The target was phosphoribosylpyrophosphate synthetase from Cytophagales, possibly a single domain of it.

Target sequence: MTMDTVLEIIKKLQDKGYHIDYNKSPNLKKLEKTPQLFKVDEIFRYEGLTDPEDETIVYAISSGINNQKGILVNGYGIYALPEVEEIINKLNAS

Starting nanobody, numbered sequentially along the chain: QVQLQESGGGLVQAGGSLRLSCAASGSISSTYTVGWYRQAPGKEREFVAGIYEFGDTEYADSVKGRFTISRDNDTVYLQMNSLKPEDTAVYYCAAERFALTLREDEFDYWGQGTQVTVSS

Predicted complex (target, then binder):
Amino acid sequence: MTMDTVLEIIKKLQDKGYHIDYNKSPNLKKLEKTPQLFKVDEIFRYEGLTDPEDETIVYAISSGINNQKGILVNGYGIYALPEVEEIINKLNAS
Amino acid sequence: QVQLQESGGGLVQAGGSLRLSCAASGSISSTYTVGWYRQAPGKEREFVAGIYEFGDTEYADSVKGRFTISRDNDTVYLQMNSLKPEDTAVYYCAAERFALTLREDEFDYWGQGTQVTVSS
């Protein structure tokens, strides 16, 4: 729903203190192992100008323990990473 | 594990063009962020251009309008037009599956480099 590009969304989140890259190991593993310690603060869905299969979802995530904030990016459809979707579901249920 | 191979370097006259390629061994189910960096003798390595896994691009100010980065499957290209002697350097491609910035320390995988020489 924003007119921003994915990169512009990421840069805006980084300006708000979201610096951790949760797509990288070991950060992703922390989300997998202890999802209850994290929450999804914002969700941005970006549809490119091309095929809907090129959609990108950007999650702004914060830690309840140490107030660290970061970004998790996933594709949509055939480019989606199932483990990321499972992690997000767990974060939302917490 | 990702293996990177640059190609397309060489000697060219000022005002000429070259196209560099960065071929990565990778999965067809994933897209990598790729950055091009260059290092001239006696200078620190500097960012040239990059393309994120989500498709967005960035360029160093010194190359904007002259260089174009693009991706075709697992190969990333750097089209270099209007080359200047100042562009002479070893050009490296670097790759990372997930990158939120194009700083050098975001990348674990680097090619060996390809020499670009622009004569006046």
């Amino acid at each position: 729903m924003t007119m921003d590009t994915v990169l512009e969304i990421i840069k805006k989140l980084q300006d708000k203190g979201y610096h951790i890259d949760y797509n990288k190991s070991p950060n992703l593993k922390k989300l997998e192992k202890t999802p209850q310690l994290f929450k999804v603060d914002e969700i941005f869905r970006y549809e490119g100008l091309t095929d809907p299969e090129d959609e990108t979802i950007v999650y702004a995530i914060s830690s309840g323990i140490n107030n660290q904030k970061g970004i998790l990016v996933n594709g949509y459809g055939i480019y989606a990473l199932p483990e990321v979707e499972e992690i997000i579901n767990k974060l939302n249920a917490s | 594990q990702v293996q990177l191979q640059e190609s397309g370097g060489g000697l060219v006259q000022a005002g000429g063009s070259l196209r560099l390629s960065c071929a990565a061994s990778g999965s067809i189910s994933s897209t990598y962020t790729v950055g091009w960096y260059r290092q001239a003798p006696g200078k620190e390595r500097e960012f040239v251009a990059g393309i994120y896994e989500f498709g967005d691009t960035e360029y160093a100010d010194s190359v904007k309008g002259r260089f174009t980065i693009s991706r075709d499957n697992d190969t990333v290209y750097l089209q270099m037009n209007s080359l200047k002697p100042e562009d002479t350097a070893v050009y490296y491609c670097a790759a990372e599956r997930f990158a939120l910035t194009l700083r050098e320390d975001e990348f674990d995988y680097w090619g060996q480099g390809t020499q670009v020489t622009v004569s006046s």

All structures and effects described here were computed, and none was measured by experiment.

When the binder's Asp56 was changed to Val, predicted binding became far poorer. This CDR2 aspartate had hydrogen-bonded to the target's Thr5 and the backbone of Leu7, and had packed against Leu7. A valine side chain cannot form such bonds, which may explain why no reliable pose emerged in this background. The starting design remained the template.

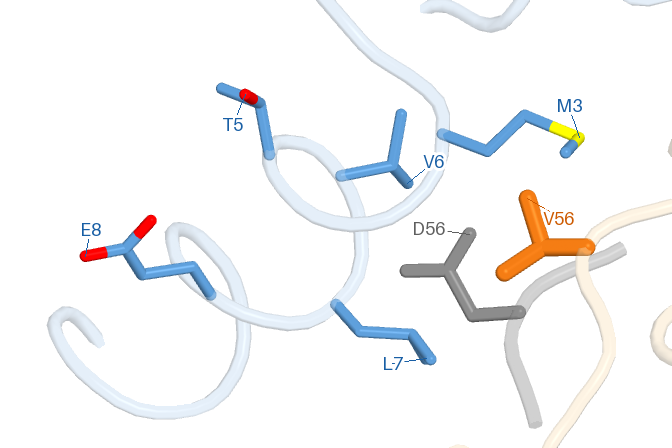
Asp56 to Val near target Thr5, Val6 and Leu7, with the old side chain gray, the new one orange and target residues blue. Here and below, any dashes link polar atoms that lie close in one sampled model; only those that persist from model to model count as bonds in the text.

Substituting Tyr for Ser29 in CDR1 looked like an improvement in the model. Neither side chain made steady contact with the target, so the contacts did not explain the gain. This variant became the template.

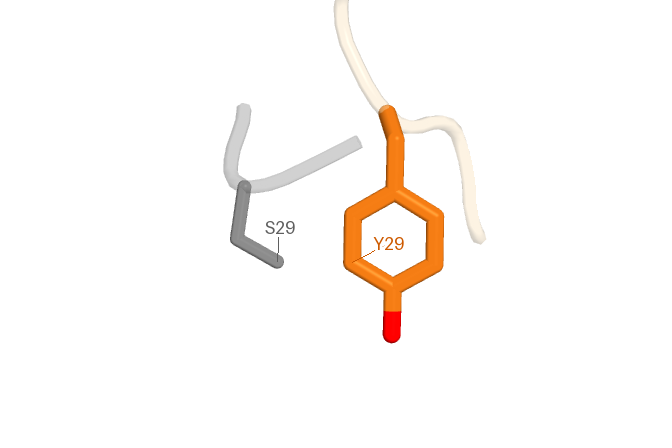
Ser29 to Tyr, with the old binder laid onto the new pose and no target residue close enough to draw.

The predicted consequence of Glu104 to Leu in CDR3 was greatly weakened binding. The glutamate had no steady target contact, yet the variant could not be placed with confidence. The cause was not evident at the interface, and Glu104 was kept.

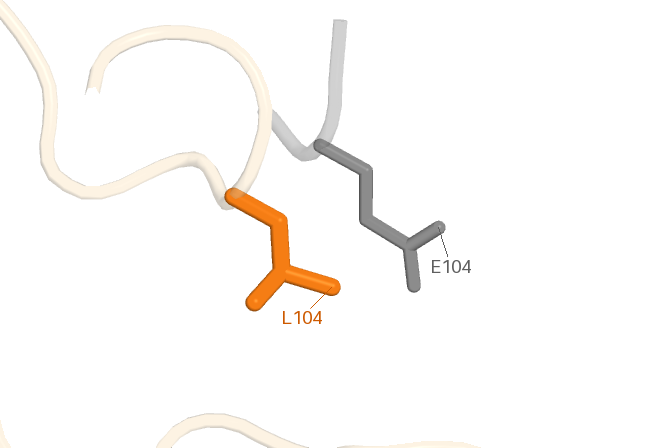
Glu104 to Leu, with no target residue close enough to draw.

When Thr31 to Ser was combined with Asp56 to Val, binding was expected to be far poorer. Thr31 in CDR1 had no lasting contact, whereas removing Asp56 again sacrificed its hydrogen bonds to target Thr5 and Leu7. No dependable pose was found, and neither substitution was retained.

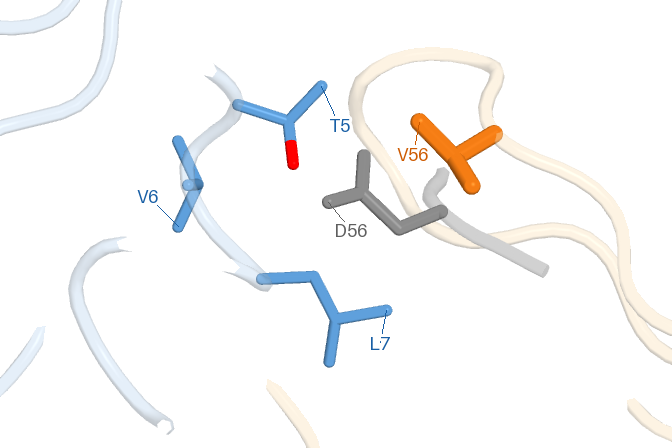
Asp56 to Val near target Thr5, Val6 and Leu7.

The pair Glu53 to Phe and Asp56 to Val looked like a large improvement in predicted binding. Glu53 in CDR2 had made no steady contact, but Phe53 packed against the target's Asn23, Val73 and Leu81, while Val56 rested on target Val6 and Leu7. The binder's Phe54 also reached target Thr56 and Val73, and its Phe98 exchanged a backbone hydrogen bond to target Lys24 for packing. Binder Glu58 lost its salt bridge to Lys11, and Leu100 left Ile10.

Two acidic residues had given way to hydrophobic ones beside a largely nonpolar surface, and the broader packing probably outweighed the lost polar bonds. Since Val56 had fared badly before, its effect appeared to depend on its neighbors. Both substitutions entered the template.

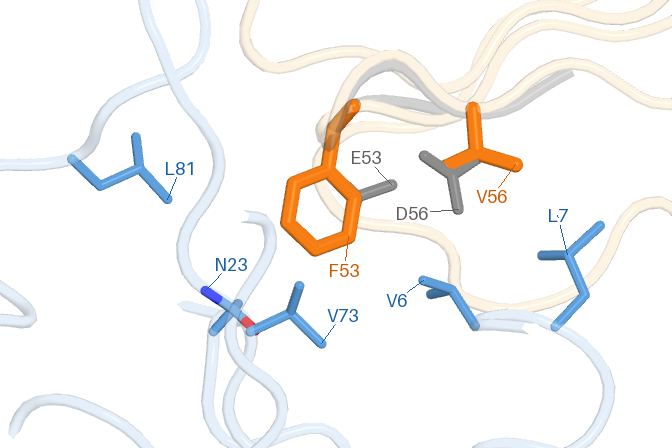
Glu53 to Phe and Asp56 to Val among target Val6, Leu7, Asn23, Val73 and Leu81, with the old binder laid onto the new pose.

The computed consequence of Ile51 to Arg with Tyr52 to Arg was much weaker binding. Position 51 lost its faint contact with target Tyr79, and Arg52 only grazed target Leu7, where tyrosine had packed. The binder shifted, pulling Phe53 off Asn23 and Phe54 off Leu7 and Ile10. Two positive charges probably suited this nonpolar region poorly, and the template was unchanged.

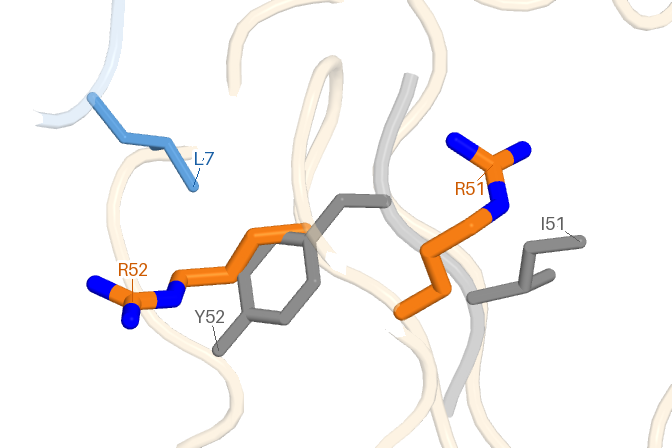
Ile51 to Arg and Tyr52 to Arg near target Leu7, with the old binder laid onto the new pose.

With Arg97 to Trp and Phe98 to Gln in CDR3, predicted binding was far poorer. Trp97 packed against target Lys24 and Ser25, where arginine had only brushed Lys24. Gln98 hydrogen-bonded to target Asn23 but gave up the ring's packing on Lys24 and Leu81. That loss may have mattered, although the two effects could not be separated. The pair was discarded.

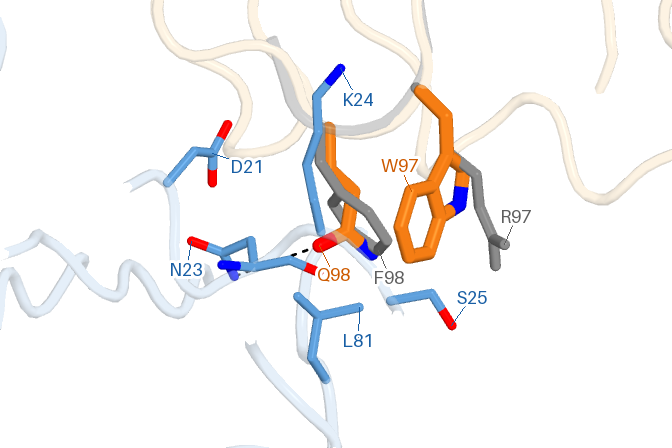
Arg97 to Trp and Phe98 to Gln near target Asn23, Lys24, Ser25 and Leu81.

The variant carrying Phe53 to Asp and Glu106 to Asp looked like a major setback in the model. It had no trustworthy pose. One substitution put a charge where a ring had met target Asn23, Val73 and Leu81, and the other shortened a CDR3 side chain that had formed a salt bridge with target Lys24. Either could have been responsible, and neither was kept.

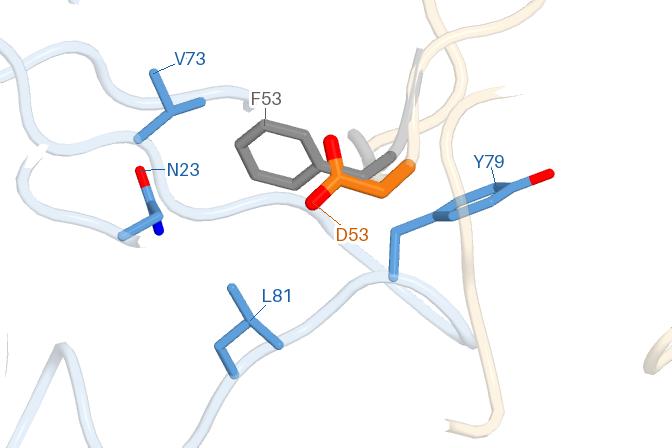
Phe53 to Asp near target Asn23, Val73, Tyr79 and Leu81, with the variant laid onto the earlier pose.

The expected consequence of Gly55 to Thr was sharply weakened binding. Glycine had lain just within reach of target Tyr79, and the variant yielded no reliable pose. This CDR2 position may need glycine's small size or backbone freedom, and the template retained it.

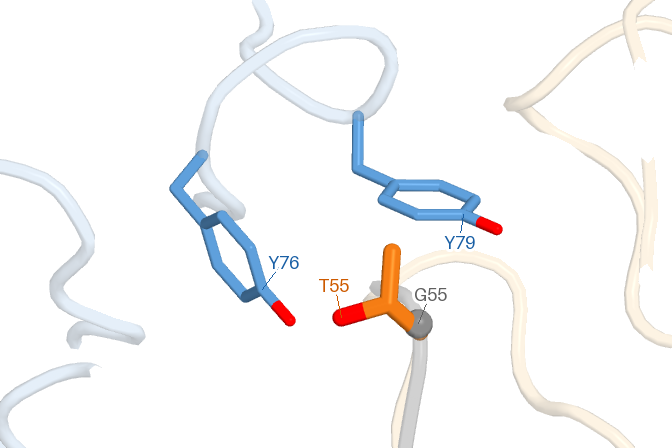
Gly55 to Thr near target Tyr76 and Tyr79, with the variant laid onto the earlier pose.

When Ile51 to Thr accompanied Phe54 to Tyr, modelled binding was far poorer. Thr51 did not reach target Tyr79. Tyr54 held on to target Val6, Leu7 and Ile10 but lost Thr56 and Val73, and the binder moved, taking its Tyr52 and Glu58 off Leu7. The added hydroxyl may have fitted badly, though this step did not isolate it. The template stood.

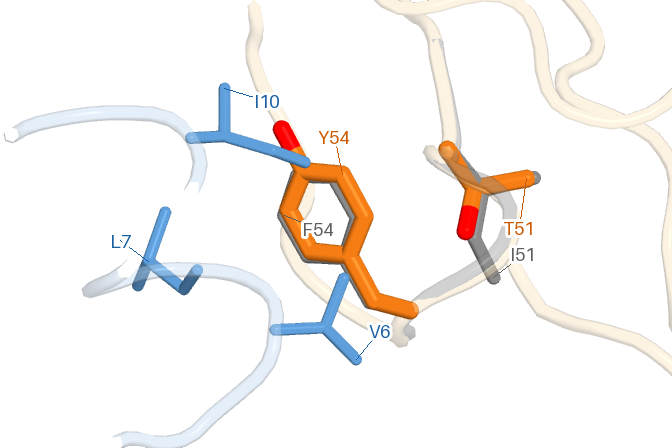
Ile51 to Thr and Phe54 to Tyr near target Val6, Leu7 and Ile10, with the old binder laid onto the new pose.

Gly55 to Tyr together with Phe98 to Tyr looked far worse in the prediction. Tyr55 packed against target Tyr79, and Tyr98 kept the phenylalanine's contacts while adding a hydrogen bond to target Glu83. These gains did not explain the decline, although it agreed with the earlier cost of replacing Gly55. Neither substitution was carried forward.

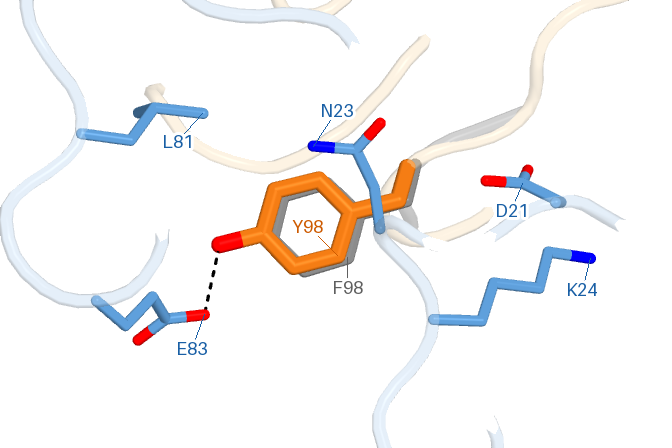
Phe98 to Tyr near target Asn23, Lys24, Leu81 and Glu83.

The predicted consequence of Leu100 to Asn in CDR3 was much weaker binding. Leucine had packed against target Asp21 and Ile71, whereas asparagine met Ile10 in a shifted pose that also cost the binder's Tyr52, Phe53 and Phe54 some of their packing. The two side chains are similar in size, so nonpolar character probably mattered here. Leu100 stayed.

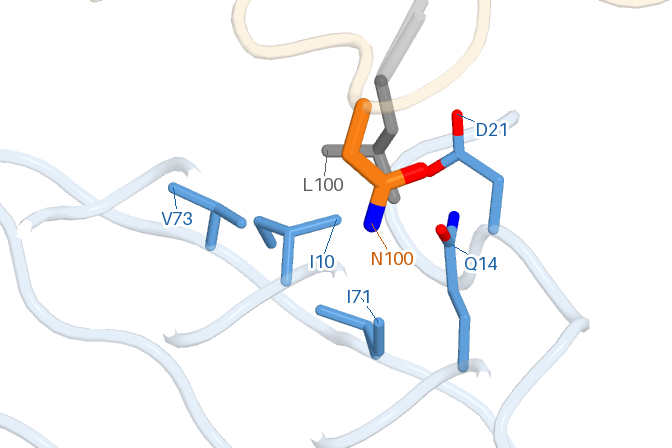
Leu100 to Asn near target Ile10, Asp21 and Ile71.

With Ile51 to Phe and Phe53 to Tyr, binding was expected to be far poorer. Phe51 packed against target Tyr79. Tyr53 hydrogen-bonded to target Asn23 but left Val73 and Leu81, and binder Phe54 lost target Thr56. The hydroxyl may have drawn the ring off the nonpolar patch, though Phe51 could also have contributed. The template was kept.

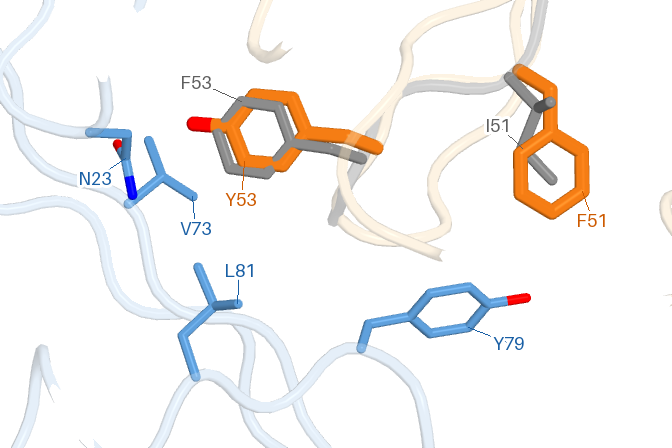
Ile51 to Phe and Phe53 to Tyr near target Asn23, Val73, Tyr79 and Leu81.

Phe53 to His looked like a setback in predicted binding. The smaller, more polar ring only skimmed target Asn23, Val73 and Tyr79, and the salt bridge from binder Glu96 to target Lys24 disappeared. Aromatic character alone seemed insufficient, and Phe53 was retained.

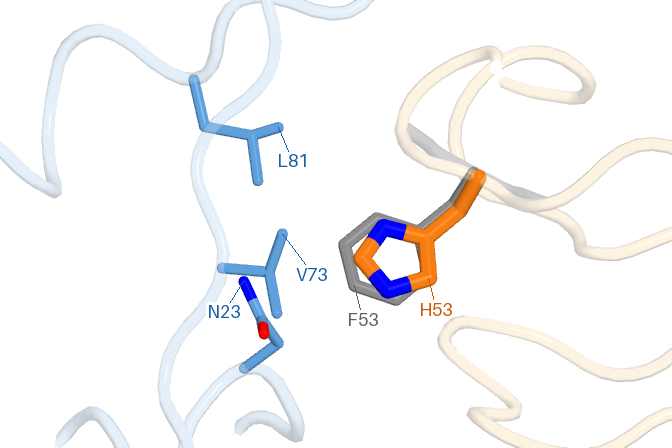
Phe53 to His near target Asn23, Val73 and Leu81.

The computed consequence of Tyr52 to Asn with Phe53 to Ala was greatly weakened binding. Neither smaller residue made steady contact, so their packing on target Leu7, Asn23, Val73 and Leu81 was lost. The binder settled differently, with its Phe98 on target Val73 and Asn74, but this apparently could not replace the two rings. The pair was rejected.

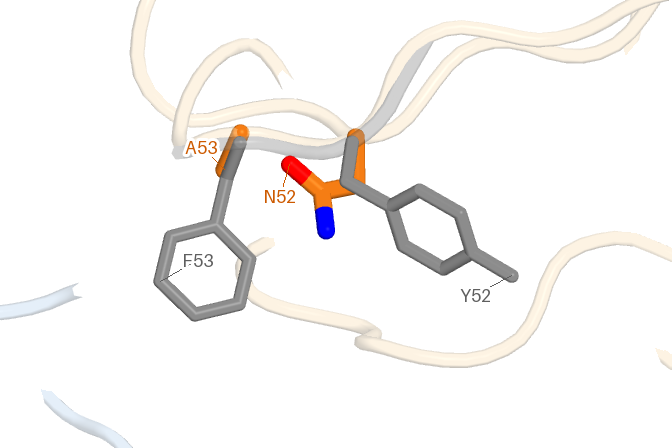
Tyr52 to Asn and Phe53 to Ala, with the old binder laid onto the new pose and no target residue close enough to draw.

When Phe53 was changed to Leu, predicted binding was far poorer. No convincing pose remained, even though leucine is hydrophobic. Taken with the histidine result, this suggested that the site needed a side chain both broad and nonpolar. Phe53 again stayed.

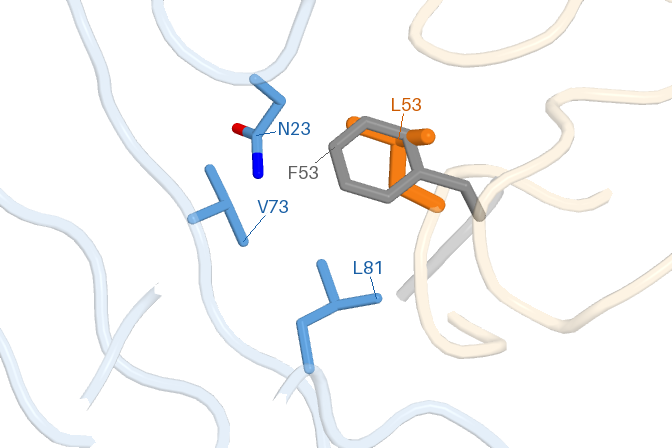
Phe53 to Leu near target Asn23, Val73 and Leu81, with the variant laid onto the earlier pose.

Ala99 to Tyr in CDR3 looked like a loss in the model. Alanine had lightly touched target Asp21 and Lys24. Tyrosine packed against Lys24, but the lysine's salt bridges to binder Glu96 and Glu106 both vanished, perhaps because the ring crowded them out. Ala99 was kept.

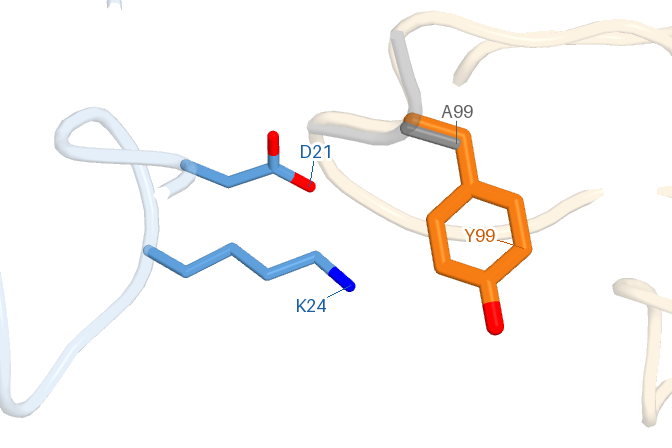
Ala99 to Tyr near target Asp21 and Lys24.

The best design carried Ser29 to Tyr, Glu53 to Phe and Asp56 to Val. It had a confidently modelled interface and far better predicted binding than the starting nanobody.

Final sequence: QVQLQESGGGLVQAGGSLRLSCAASGSIYSTYTVGWYRQAPGKEREFVAGIYFFGVTEYADSVKGRFTISRDNDTVYLQMNSLKPEDTAVYYCAAERFALTLREDEFDYWGQGTQVTVSS

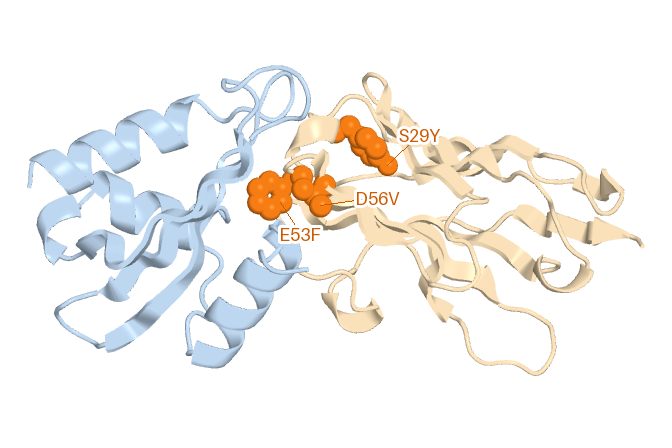
The final complex, with the target pale blue, the binder pale orange and the side chains that differ from the start as orange spheres.

The predictions favored a hydrophobic CDR2 spread over the target's nonpolar surface. Binder position 53 preferred phenylalanine to histidine or leucine against target Asn23, Val73 and Leu81. Binder Phe54 covered the helical Val6, Leu7 and Ile10 and the strand residues Thr56 and Val73 of the target. Tyr52, Val56 and Glu58 of the binder gathered around target Leu7, with Val56 favorable only alongside Phe53.

In CDR3, the favored arrangement placed Phe98 against target Asn23, Lys24 and Leu81, and a nonpolar Leu100 against target Asp21 and Ile71. A small residue at binder position 99 appeared to leave Glu96 and Glu106 free to pair with target Lys24. At the edge, binder Ser30 and framework Arg71 rested on target Tyr79, while Tyr29 and Glu104 were preferred without any steady contact.

The predictions argued against replacing the binder's Gly55, enlarging Ala99, or putting polar or charged groups in place of its hydrophobic anchors. Variants that gained a hydrogen bond while giving up nonpolar packing fared worse in the model.